# Fitting a minibinder to a helical surface of a terminase

A helical surface that mixes hydrocarbon patches with serines and charged side chains poses a chemical problem: a binder must cover the nonpolar parts without taking water away from polar groups that then find no partner. The site studied here, on a terminase from Caulobacteraceae (possibly one domain of it), is such a surface, with a loop alongside.

Target sequence: MEKAFVAQRVAKKLFVTEAAVDGALAEASELMSEMLRARKDVGVSMVFADDAAAKMVEAIKALSEARTAMVAVHNELNEAKLRLGIRAKMGIEPKPASMADTSETTLRQVR

Starting binder, 74 residues: SRAMTREEARKLLELHAEIMVYLLRRHRDDGSEAARALRRHTRRVRRYLAAGGDDPAVLDRYIARALEFIARFA

Computed backbone of the complex, before any changes:
Amino acid sequence: MEKAFVAQRVAKKLFVTEAAVDGALAEASELMSEMLRARKDVGVSMVFADDAAAKMVEAIKALSEARTAMVAVHNELNEAKLRLGIRAKMGIEPKPASMADTSETTLRQVR
Amino acid sequence: SRAMTREEARKLLELHAEIMVYLLRRHRDDGSEAARALRRHTRRVRRYLAAGGDDPAVLDRYIARALEFIARFA
């Protein structure tokens, strides 16, 4: 009982954290797109924003690295769950290293 | 925790394609194999999206690869 309760609390926070990192990466990608479109629409005045575009790419890289680290955390927690024999349905499963998730199909199949 | 829909994944890949085009322009004098691979992936992604591709596994792979190029050419 105590192990399952603790595992459930950890799993809940893990999923919230993963969603936040994924959301940040998606929003940063949208901001970059808006910056690139603004350069095109405004013309010469946005030429001086090349440093900003370069920094935005660096930010996206850092977010992508954070996401990769979270995938590693996710998989380590799944291994810890398996070693402890926790049978409670926590939703911690092996996680691929991608942004696109095939679980939409899985969600339709899960009840 | 909510997974991305196919439409959300397609939009994210479109955004990443725009970023890869920006990187190609920024690195237009780079003749390396890495730069050629970036160009090939950019073309592949754009063709796939233009054809209406929405297979989650393909979108997933293409987004992951795009992020690798974005990190490489940051």

The binder meets the target mainly through its first and third helices. All structures and binding effects come from a computer model, and none has been measured. Each candidate is made from the running best and compared with it.

## 1. A3F/E18N/D60V

For A3F/E18N/D60V, the predicted outcome is a loss of affinity. In the starting binder, loop residue A3 rests on target D101, E18 in helix 1 hydrogen-bonds to target S33, and D60 in helix 3 hydrogen-bonds to target S98. The variant has no reliable modelled pose. Valine cannot make that last bond, which may matter, but any of the substitutions could be responsible.

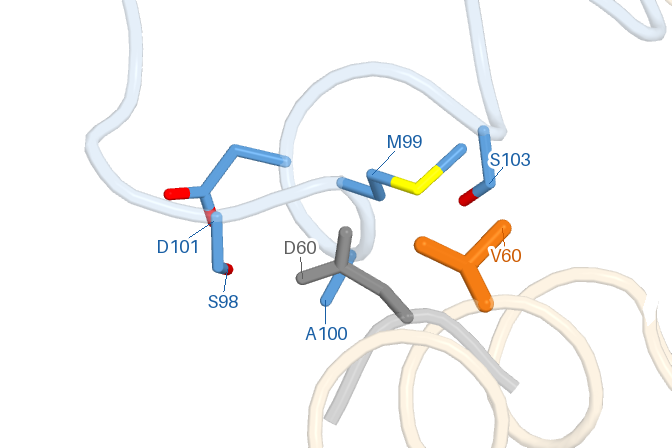
D60V, with the old side chain in gray, the new one in orange, and target S98, M99, A100 and D101 in blue. Throughout, dashed lines are the polar contacts of just the one model drawn; some don't hold up in repeat predictions, and the text doesn't count them.

## 2. L15D

Following L15D, the complex is predicted to be far more stable. The leucine, in helix 1, lies against target S29 and E30. Aspartate keeps both contacts and adds a hydrogen bond to target S33, so a polar group appears to suit these serines despite the acidic neighbor. The binder also shifts: its E18 loses the bond to target S33, and its I70 meets target I60. The gain may partly reflect this repositioning. L15D is carried forward in the new running best.

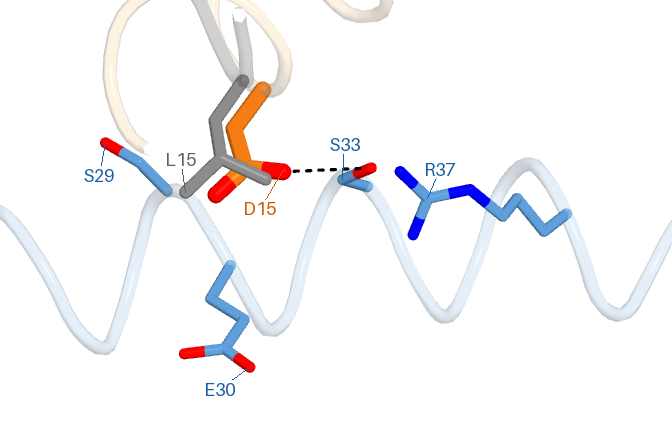
L15D beside target S29, E30, S33 and R37.

## 3. Y22H/L67F

According to the structural model, Y22H/L67F greatly decreases binding. Binder Y22, in helix 1, sits among target M32, L36, A53 and V57 and hydrogen-bonds to the backbone of target A54. Binder L67, in helix 3, touches target L25. The variant cannot be placed with confidence. Histidine may be too small and polar for the tyrosine's patch, although phenylalanine could also fit poorly.

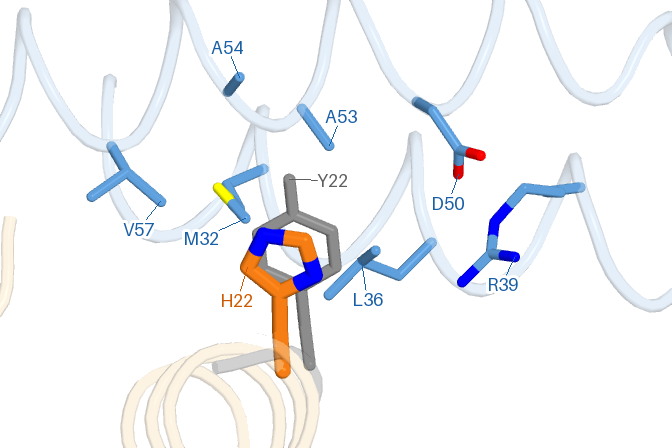
Y22H among target M32, L36, A53, A54 and V57.

## 4. S1A/K11I/E18A

The S1A/K11I/E18A variant is predicted to bind more weakly than the running best. Binder S1, at the chain's start, and E18 only graze the target, and alanine adds no contact at either position. K11, in helix 1, forms a salt bridge with target E30, whereas isoleucine finds no steady partner. Losing that charge pair is one possible cost, but the pose also shifts and the substitutions are not separated.

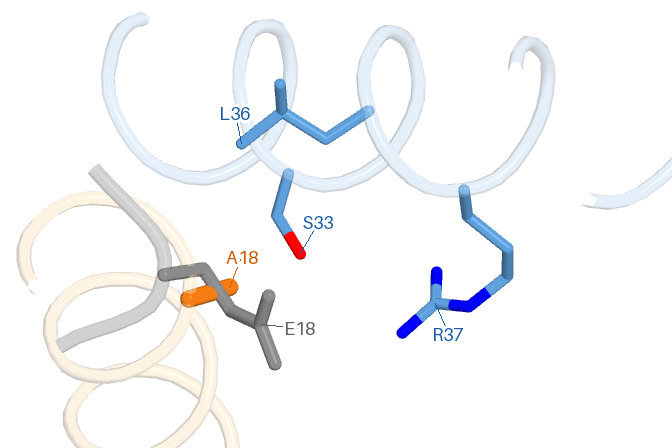
E18A near target S33, L36 and R37.

## 5. L23F/A57V

The predicted outcome of L23F/A57V is a large loss of affinity. Binder L23, in helix 1, lies against target V57, while binder A57, in helix 3, just reaches target T102. Both substitutions add bulk, so crowding is plausible, but there is no dependable pose in which to check.

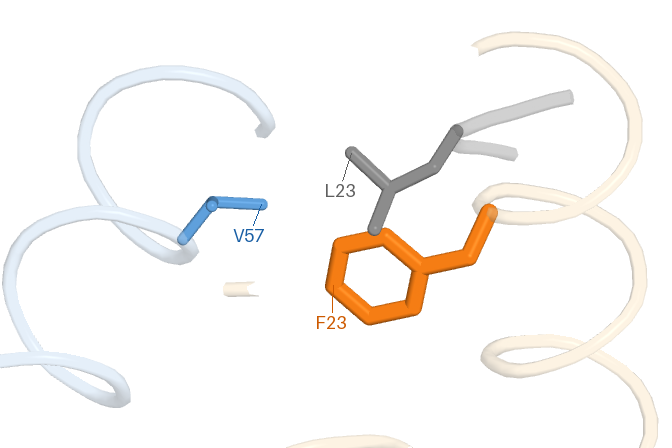
L23F next to target V57.

## 6. L23M/A71Q/A74V

With L23M/A71Q/A74V, the modelled complex is far less stable. Binder A71, in helix 3, only brushes target K61, whereas glutamine touches target E65 and hydrogen-bonds to target S64. Valine at the binder's last position keeps the contact with target K61 and adds target E58. Methionine, however, loses the leucine's contact with target V57. These changes do not readily explain so large a drop, and they show that added contacts need not improve a prediction.

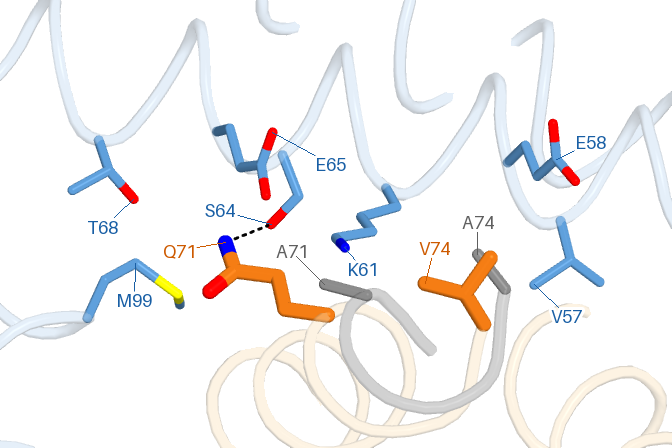
A71Q and A74V with target E58, K61, S64 and E65.

## 7. D15S/I19S/L67Y

In the model, D15S/I19S/L67Y sharply decreases binding. Serine at binder position 15 retains target S29 but loses target E30 and the bond to target S33. Binder I19, in helix 1, covers target S29 and M32, while its replacement only skims target M32 and L36. Binder Y67 still touches target L25. The pose shifts, and binder H16 loses its hydrogen bond to target S29. The shorter side chains may leave helix 1 poorly supported.

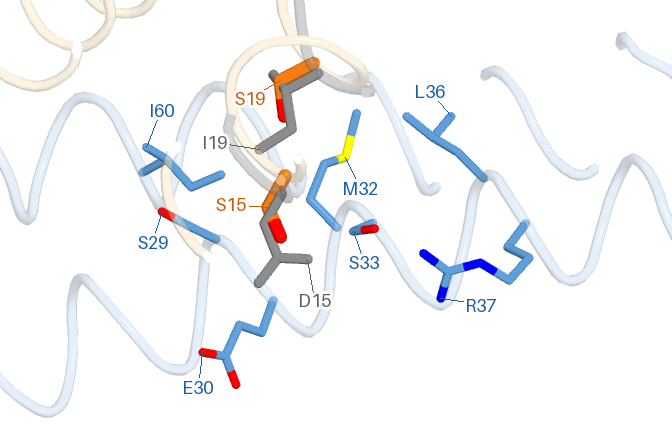
D15S and I19S facing target S29, E30, M32, S33 and L36.

## 8. A3S/L12D/A74I

Set against the running best, A3S/L12D/A74I is expected to be a far weaker binder. Binder A3 and A74 touch target D101 and K61, respectively, and binder L12, in helix 1, lies against target A26 and M99. No convincing pose emerges. Placing a carboxylate against those nonpolar neighbors is a likely penalty, since it would shed water without gaining a partner.

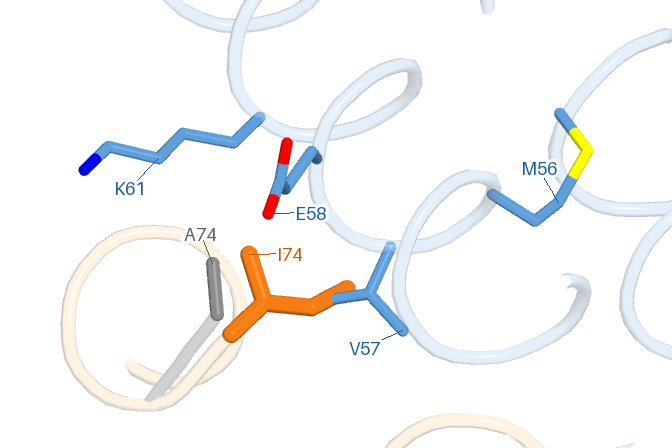
A74I, overlaid on the earlier design's pose, near target V57, E58 and K61.

## 9. A3S

For A3S alone, the prediction is essentially no change in affinity. Serine loses the alanine's contact with target D101, which therefore seems to contribute little. This also points to L12D, A74I or their combination as the trouble in candidate 8. The running best still carries only L15D.

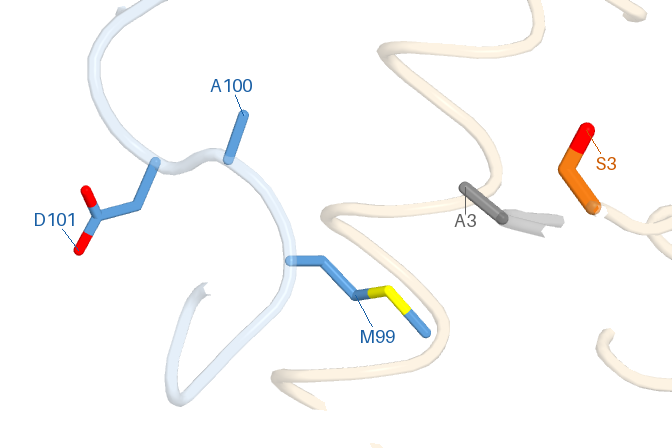
A3S beside target M99, A100 and D101.

## 10. K11E/D15F/Y22A

Following K11E/D15F/Y22A, the computed complex is far less stable. Its geometry is uncertain, but the old contacts suggest several costs. Glutamate puts a like charge where lysine pairs with target E30, phenylalanine cannot hydrogen-bond to target S33, and alanine removes the ring that covers target M32, L36 and V57.

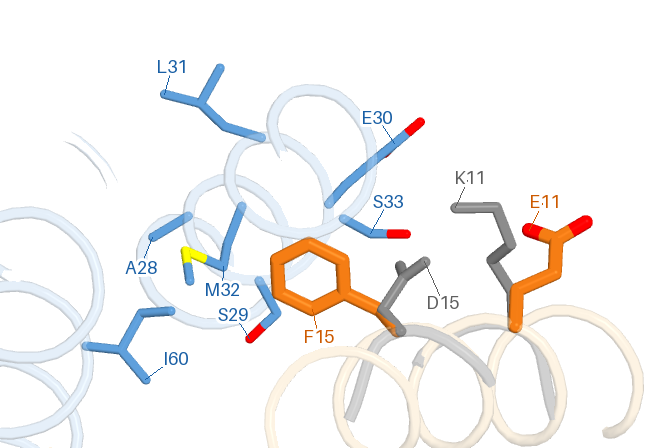
D15F and K11E, overlaid on the earlier design's pose, with target S29, E30 and S33.

## 11. A9L/Y22Q/I63M

The model indicates that A9L/Y22Q/I63M greatly decreases binding. Binder A9, in helix 1, and I63, in helix 3, make only glancing contact with target A100 and M99, respectively. Binder Y22 is much more engaged, so exchanging its ring for a flexible amide is the natural suspect, though the variant yields no trustworthy pose.

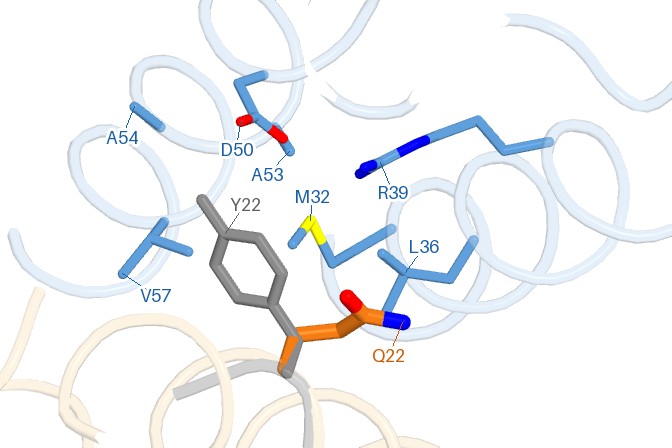
Y22Q, overlaid on the earlier design's pose, among target M32, L36, A53 and V57.

## 12. I19A/A71S

The I19A/A71S variant is predicted to bind far more weakly than the running best. Binder A71 hardly reaches target K61, while binder I19 sits against target S29 and M32. The new placement is unresolved. Trimming isoleucine to a methyl group probably leaves a gap, consistent with candidate 7, although neither candidate isolates position 19.

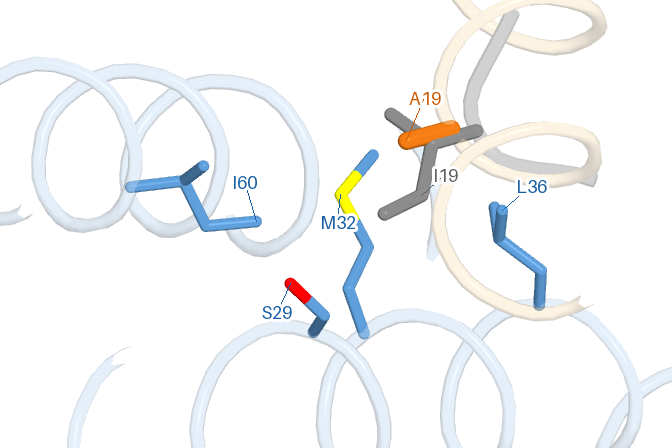
I19A near target S29, M32, L36 and I60.

## 13. D60E/L67T

For D60E/L67T, the computed outcome is a large loss of affinity. In the running best, D60 touches target S98 and hydrogen-bonds to the backbone of target M99 and A100. Glutamate keeps the charge but may overshoot this arrangement, while threonine offers target L25 less hydrocarbon than leucine does. Without a reliable pose, both explanations remain open.

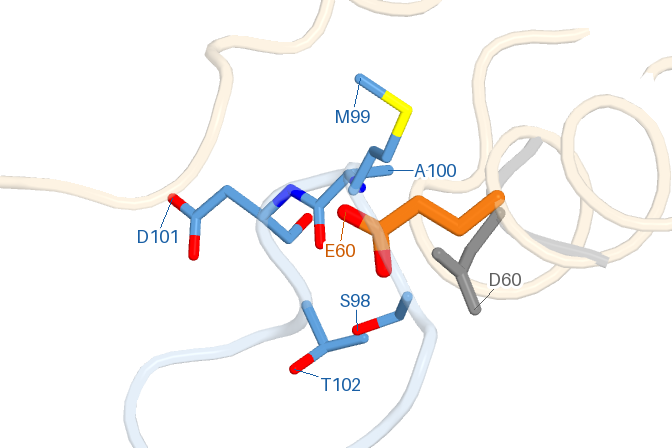
D60E, overlaid on the earlier design's pose, beside target S98, M99 and A100.

## 14. Y22M

After Y22M, the complex is predicted to be far less stable. The model no longer settles on a placement, and here a single substitution is responsible. Methionine is hydrophobic, but it lacks both the broad ring that spans target M32, L36, A53 and V57 and the hydroxyl that reaches target A54. Hydrophobicity alone appears insufficient.

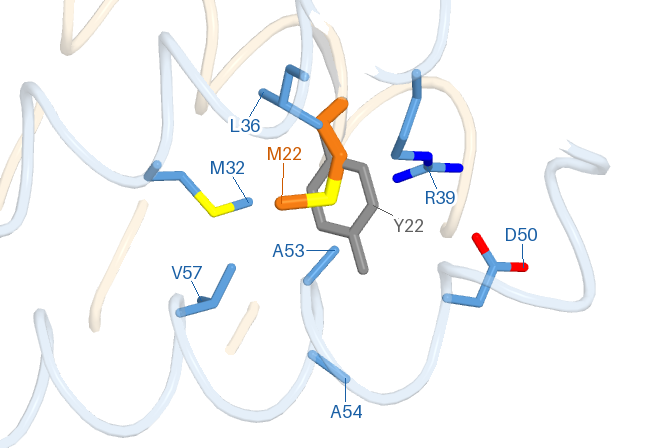
Y22M, overlaid on the earlier design's pose, with target M32, L36, A54 and V57.

## 15. L12R/H16P/I63M

According to the model, L12R/H16P/I63M strongly decreases binding. Arginine brings charge to the position facing target A26 and M99. Proline removes the histidine's hydrogen bond to target S29 and, lacking a backbone NH, may distort helix 1. Methionine replaces a residue that merely brushes target M99. No clear pose is available to distinguish these effects.

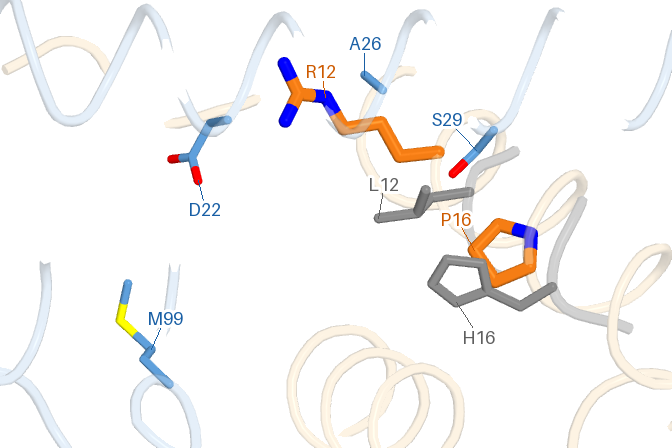
L12R and H16P near target D22, A26, S29 and M99.

## 16. A9L/Y22L/R25Y

Compared with the running best, A9L/Y22L/R25Y is a far weaker predicted binder. In helix 1, A9 scarcely meets target A100 and R25 has no steady partner, so the main contacts at stake belong to binder Y22. The variant's pose is uncertain, but leucine may, like methionine, be a poor substitute for the flat ring.

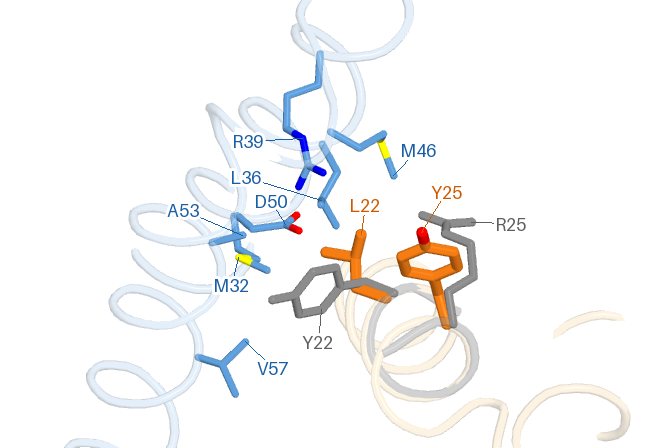
Y22L and R25Y, overlaid on the earlier design's pose, with target M32, L36, R39, M46 and D50.

## 17. E18L/Y22W/I70L

For E18L/Y22W/I70L, the predicted outcome is a gain of affinity. Leucine at binder position 18 settles against target S33, L36 and R37, which glutamate only grazes. Tryptophan keeps the tyrosine's nonpolar partners and lies against target A54 instead of hydrogen-bonding to it, suggesting that a large ring matters more than the hydroxyl. Binder L70, in helix 3, retains the contact with target I60.

Elsewhere, binder A74 gains target E58, while binder I19 and L23 lose target S29 and V57, respectively. Better nonpolar coverage may explain the gain, but no single substitution can take the credit. All three join L15D in the running best.

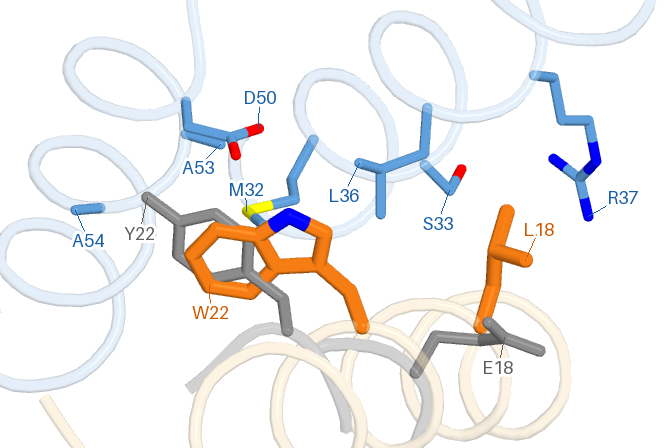
Y22W and E18L against target M32, S33, L36, R37 and A54.

## 18. A3G/H16L

Following A3G/H16L, the modelled complex is more stable. Binder A3 has no steady contact by this stage, and glycine lightly touches target M99 and D101. Leucine gives up the histidine's hydrogen bond and only brushes target S29, which binder I19 now contacts again. Binder K11 loses its salt bridge with target E30, and binder L12 loses target A26. These contacts do not clearly explain the improvement. Both substitutions are carried forward.

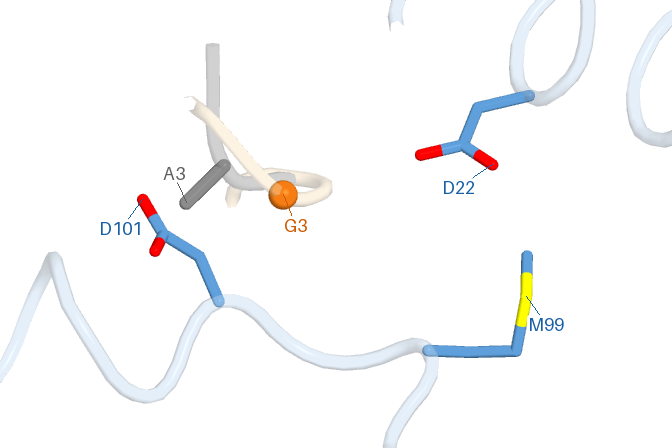
A3G, with the old binder overlaid on the new pose, near target D22, M99 and D101.

## What this target wants from a binder

The best design overall carries A3G/L15D/H16L/E18L/Y22W/I70L and is predicted to bind far better than the start, with a confidently modelled interface.

Final sequence: SRGMTREEARKLLEDLALIMVWLLRRHRDDGSEAARALRRHTRRVRRYLAAGGDDPAVLDRYIARALEFLARFA

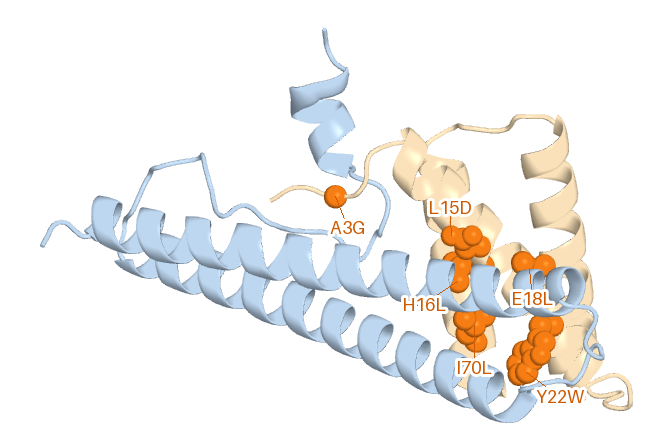
The whole final complex, with the target in pale blue, the binder in pale orange, and side chains that differ from the start as orange spheres.

The predictions most clearly favor aspartate at binder position 15, hydrogen-bonded to target S33, and a large aromatic ring at position 22, covering target M32, L36, A53 and V57. Single substitutions support the importance of both positions. In the final model, binder W22 also hydrogen-bonds to target D50, which forms a salt bridge with binder R25.

Evidence elsewhere comes mostly from combined substitutions. It favors aliphatic side chains on the binder: L12 against target M99, L18 against target L36, I19 against target M32, L67 against target L25, and L70 against target V57 and I60. It also favors keeping binder D60, whose short carboxylate side chain holds the backbone of the target loop at M99 and A100. The salt bridge from binder K11 and the hydrogen bond from binder H16 appear dispensable.

The predictions argue against a smaller or nonaromatic residue at binder position 22 and, less certainly, against shrinking position 19, putting charge at position 12, or introducing proline into helix 1.